Q: The starting design is a nanobody against a DUF86 domain-containing protein from Alphaproteobacteria. How does it sit?

Target: MGRTVLLRLSDIMDAISGIEAVIGQASFKSYTDNWGMQRAVERGLEIISEASRHIPDDLKELAPDIPWRQIAAIGNLLRHEYQRTDVRATWNIVGEHLPPLAAAIRLLTAEAERQERE

Nanobody: QLQLVESGGGLVQAGGSLRLSCTASGRTYVMGWFRQGPGKEREFVASIYWRIGSTYYADSVKGRFTISRDNAKNTLYLQMNSLKSEDTAVYYCAKINAWILGGRYPIDDEDIVWGKGTRVTVSS

Predicted starting complex, target first:
């Protein structure tokens, strides 16, 4: 497994951590009122989507419950249909989906590091 | 891949109550209920985000229906109160394996796993 795959996995973890840091202890109401926070979350999700497209399928098989196809597709929707993006939807993605994704990325990173030592 | 097992449908008089259940297997992110009345297209009823508990309801059922889940049993519920004849339909459990960007649900049917349906008939 190449160094490029580890960089993509790191990009995903950095984006998740960045989103969590930007949100901090914000409520949904304060998130709804904060234009900049919303844009930062959207950009973080775009980064996650793009980086996920470069993860090999055999590595994704370690986390089959993650909806990898839908994650890869969401970036295009964010870029081209942003006026239809619901503020509640991005909030729900952060709360519902990022924790299981972070766990999956740690698993994939450990495996990719193991393969690099081979 | 075993997916969704619904139960709880039946015949009930107007004004009555009924609780639907749906047992899921595998990972769930968003689950919901849809219904199809006689001669009508399938329509959204309610949904819930499994981890965070956020809920959404169709306007026609707000205040009368309550969606909920039991994580330990991996089971989705729909409590239907104050039932009306227009609630007569086949009710479908749905599992949505997608990140949802807006108020619209996934466009592609392939992102939704459907149950077999359970029939609810509301008589006067």

A: Binder W99 nestles among target I71, I74, I93, H97, L98 and L101. Binder Y49 and I52 rest against target N92 and E96, while binder E110 and D111 pair with target R69. Numbering is sequential along each chain, without an antibody scheme. All structures and binding outcomes here are computed, with no experiments behind them.

Q: What do the binder replacements N97T+A98T+W99Y do in the first round?

A: They make binding far less likely, by the model. No reliable pose emerges. Tyrosine may fill W99's hydrophobic site poorly, but two neighbors change with it.

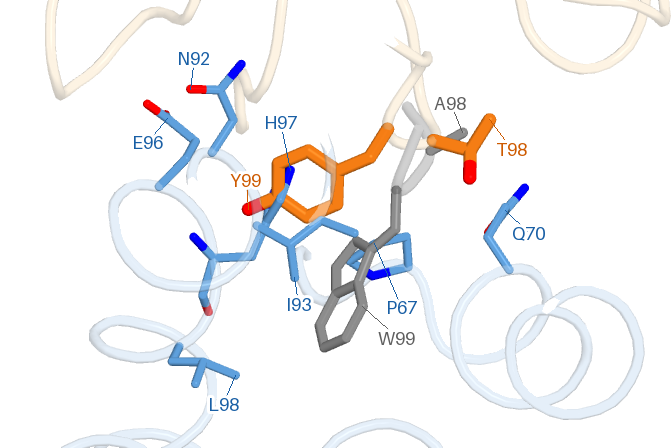
W99Y and A98T are overlaid on the earlier pose near target Q70, I93 and H97, with old side chains gray, new ones orange and target residues blue. The close-ups each come from a single predicted structure, whose polar contacts are dashed; a bond that most other predictions lack is treated as absent in the text.

Q: And Y29H+Y49Q?

A: This design is more likely to bind, by the model, and becomes the incumbent. Position 29 trades a hydrogen bond to target D65's backbone for one to target E96. Binder Q49 keeps tyrosine's packing and adds a hydrogen bond to target H97. Smaller polar groups may suit this polar patch, though binder W99 and I100 also gain backbone bonds to target Q70.

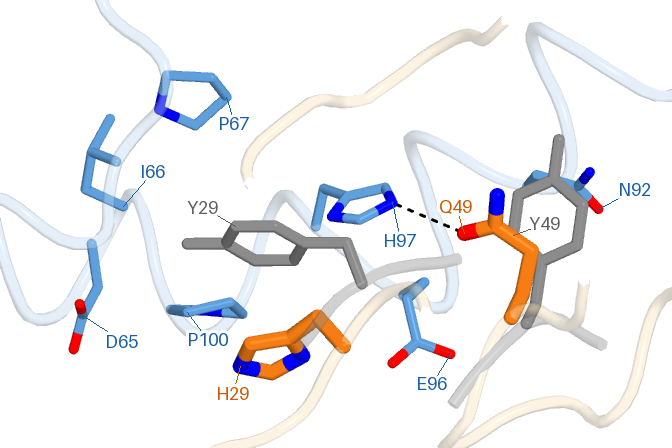
Y29H and Y49Q appear with target D65, N92, E96 and H97.

Q: What about R51Q+I100V+D108Q?

A: The modelled chance of binding is about unchanged, so the incumbent stays. Position 51 loses its hydrogen bond to target G95's backbone. The shorter valine touches target A89 instead of I74, and Q108 gives up aspartate's salt bridge to target R69.

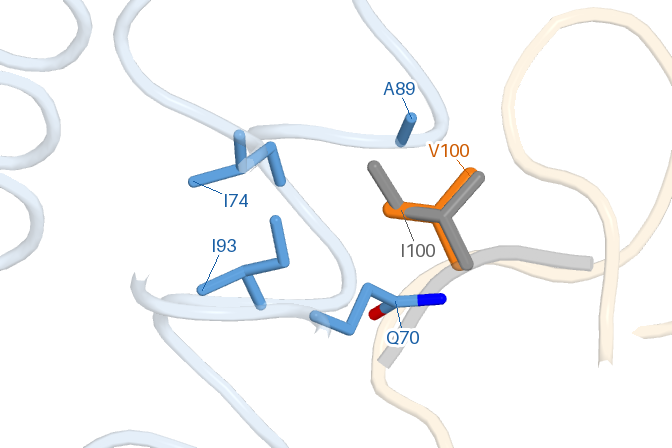
I100V is shown among target Q70, I74, A89 and I93.

Q: How does G102S+R104S fare?

A: It is far less likely to bind, by the model. Binder R104's salt bridge to target E81 disappears, and both serines merely graze the target. Losing arginine's reach and charge is a plausible cause.

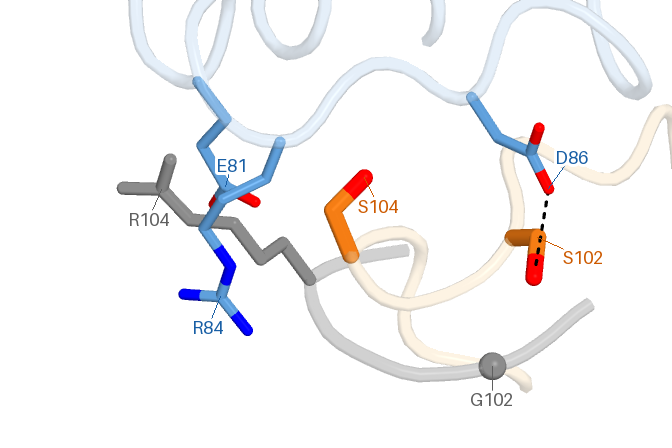
R104S and G102S appear near target E81, R84 and D86, with the old binder overlaid on the new pose.

Q: What happens with R51Q+G102S+E110D?

A: Predicted binding becomes far less likely, with no dependable pose. In the incumbent, R51 bonds to target G95 and E96, E110 pairs with target R69, and G102 has no steady contact. Shortening the two charged side chains might matter, but no replacement is isolated.

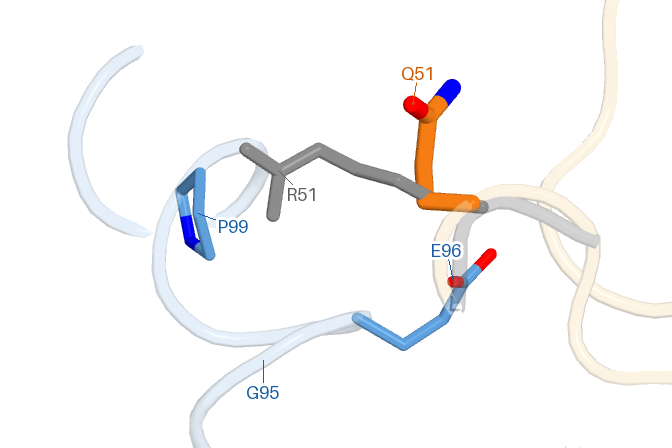
R51Q is drawn beside target G95, E96 and P99.

Q: And just R51Q+I100V?

A: By the model, this pair is far less likely to bind. Without a trustworthy pose, the fate of I100's packing against target I74 and I93 is unknown. The same pair is tolerated alongside D108Q, suggesting that Q108 compensates in this setting.

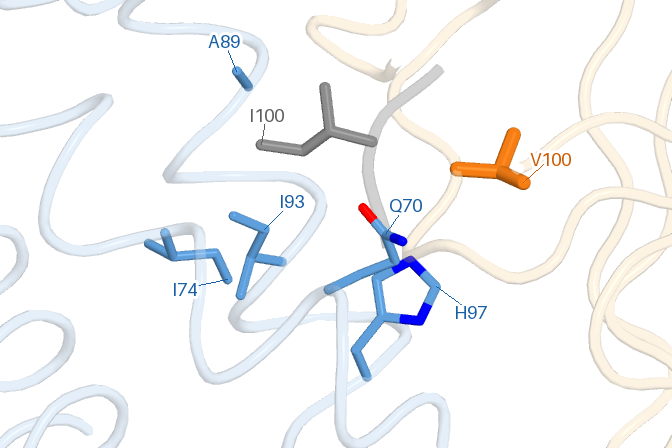
I100V appears with target Q70, I74 and I93.

Q: What comes of R51N+N97S+I100P?

A: The model finds binding far less likely and cannot place the binder reliably. Proline lacks the backbone NH that I100 may donate to target Q70. Serine could also disturb N97's hydrogen bond to target P64's backbone.

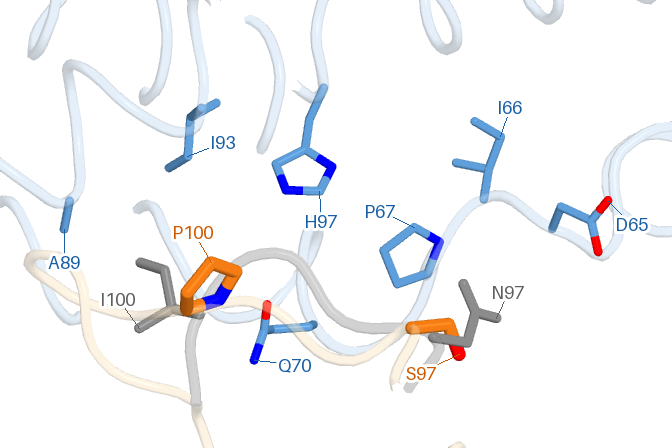
I100P and N97S are overlaid on the earlier pose near target D65, P67 and Q70.

Q: How about R51Q+D108Q+E110D?

A: Binding is more likely, by the model, and all three carry forward. Binder Q51 keeps the backbone bond to target E96 and packs against that residue. At target R69, binder Q108 substitutes a hydrogen bond for a salt bridge, while D110 loses steady contact. Less crowding of negative charge in the binder loop may help, but the contacts do not clearly explain the gain.

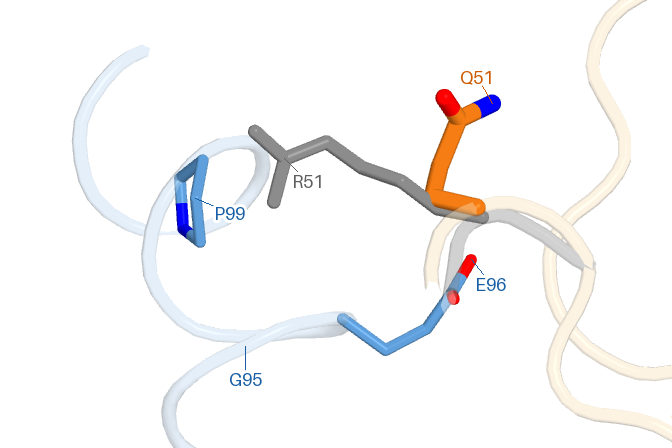
R51Q is shown with target G95, E96 and P99.

Q: What does G102S+G103D+I107L do?

A: It gives a new incumbent, more likely to bind by the model. Binder S102 only brushes target L77, D103 has no steady partner, and L107 loses a faint touch on target Q70. The effect may come through loop shape. Elsewhere, binder Y56 regains a hydrogen bond to target N92. G102S, present in two earlier setbacks, is evidently tolerable here.

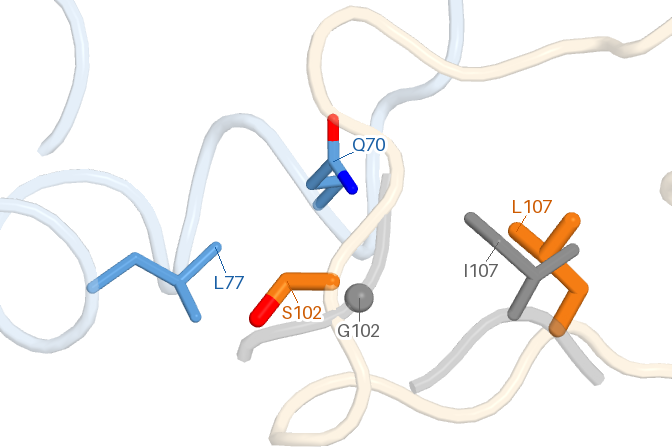
G102S and I107L appear near target Q70 and L77.

Q: And Q49D+A98I?

A: That variant is predicted to be far less likely to bind. Binder D49 loses glutamine's contacts with target N92, E96 and H97, and binder H29 also lets go of target E96. That glutamate may repel the new aspartate, though the bulkier I98, now against target Q70, could also shift the binder.

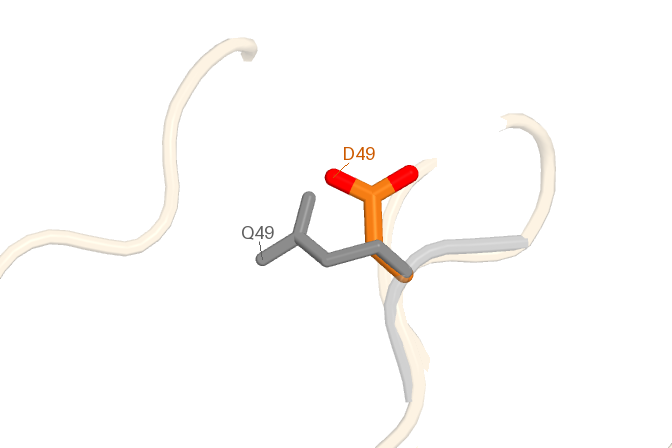
Q49D is shown with the old binder overlaid on the new pose and no target residue close enough to draw.

Q: What follows from N97E+Y105F?

A: The modelled likelihood of binding falls sharply, leaving no reliable pose. Glutamate brings negative charge where N97 lies against target D65. Phenylalanine removes the hydroxyl with which Y105 probably bonds to target Q70's backbone. Either could be responsible.

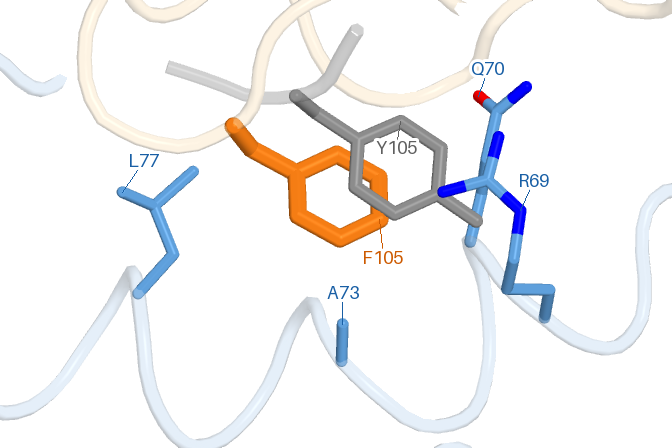
Y105F is drawn with target R69, Q70, A73 and L77.

Q: How does H29Y+Q51R+N97P turn out?

A: Far less likely to bind, by the model, and without a credible pose. Binder H29 and Q51, both touching target E96, revert to residues that the starting design accommodates. That casts suspicion on proline, which could bend the loop and remove N97's bond to target P64.

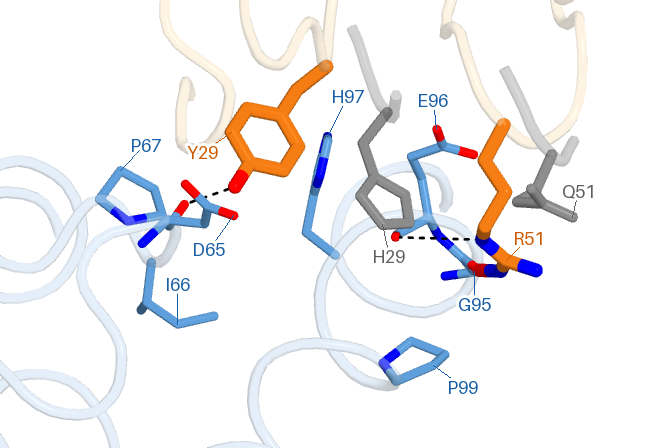
H29Y and Q51R appear with target D65, G95, E96 and H97.

Q: What about Q49Y+Q51R+I100P?

A: Binding is far less likely in the prediction. Binder R51 recovers its bond to target G95, but Y49 loses the one to target H97. Binder P100 and W99 both lose backbone bonds to target Q70, consistent with proline distorting the loop.

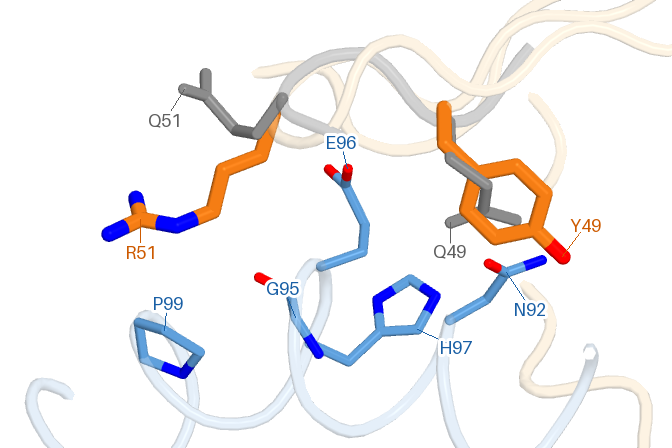
Q49Y and Q51R are shown beside target N92, G95, E96 and H97.

Q: And A98Q+R104Y+Q108W?

A: The model rates this far less likely to bind. All three new side chains find packing, against target Q70, H80 and R69 respectively. Yet position 108 loses its hydrogen bond to target R69, as does binder H29 to target E96. Added bulk may displace these polar pairings.

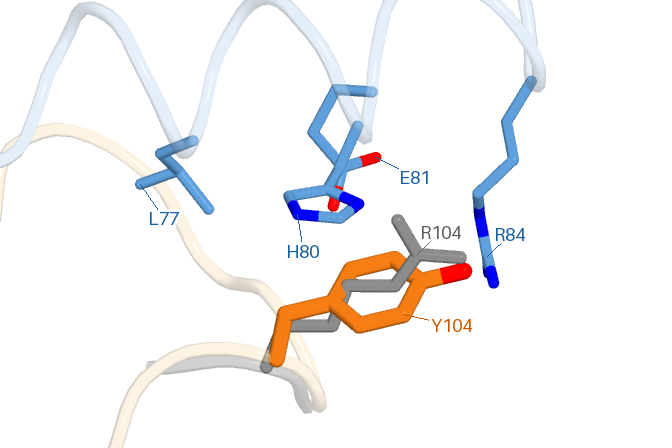
R104Y appears among target L77, H80, E81 and R84.

Q: What is the effect of W50Y+R104L?

A: It leaves the design far less likely to bind, by the model. Position 50 keeps its backbone bond to target E96, and position 104 still touches target H80. Binder H29 and Q49 lose some packing, but the contacts hardly explain so large a drop.

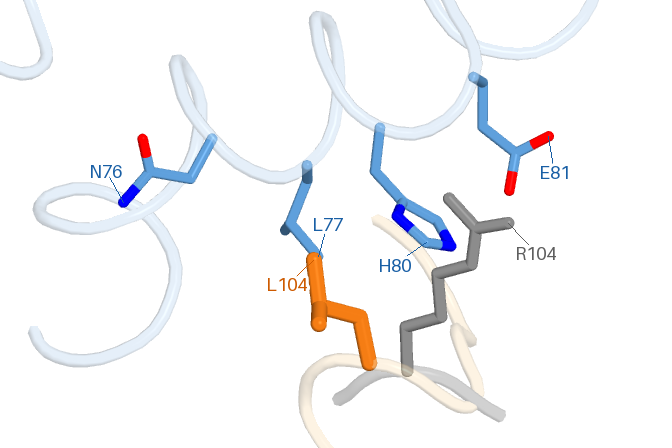
R104L is drawn near target N76, L77, H80 and E81.

Q: How does W99F+D110Y+D111Y do?

A: Its predicted chance of binding is far lower, with no convincing pose. In the incumbent, both aspartates form salt bridges with target R69, which neutral tyrosines cannot do. Phenylalanine may also underfill W99's site, and these effects cannot be separated.

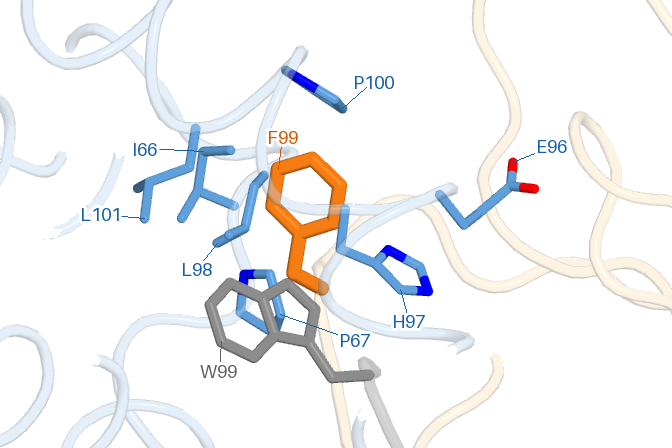
W99F is overlaid on the earlier pose near target P67, H97 and L101.

Q: Which design is best overall?

A: The one carrying Y29H+Y49Q, R51Q+D108Q+E110D and G102S+G103D+I107L. By the model, it is far more likely to bind than the start, and its interface is confidently predicted.

Final design: QLQLVESGGGLVQAGGSLRLSCTASGRTHVMGWFRQGPGKEREFVASIQWQIGSTYYADSVKGRFTISRDNAKNTLYLQMNSLKSEDTAVYYCAKINAWILSDRYPLQDDDIVWGKGTRVTVSS

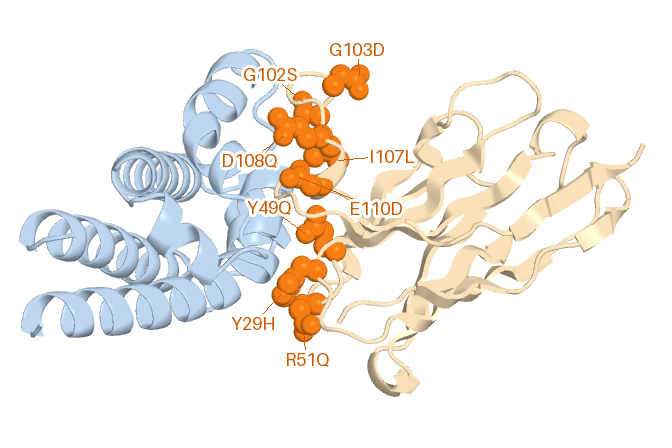
The final complex shows the target in pale blue and the binder in pale orange, with side chains that differ from the start as orange spheres.

Q: What does this target want from a binder?

A: The predictions favor a hydrophobic center with polar edges. Binder W99 and I100 supply large nonpolar side chains against target I74 and I93, and their backbones bond to target Q70. Around them, the favored side chains form hydrogen bonds: binder H29 to target E96, Q49 to target H97, N97 to target P64 and Y105 to target Q70. Target R69 is best met by the binder's neutral Q108 and acidic D110 and D111, and arginine remains favored at binder position 104.

The predictions disfavor designs with proline at binder 97 or 100, smaller rings at 99, acids at 49 or 97, or extra bulk at 98. Those replacements all come in combinations, so each individual warning is an inference.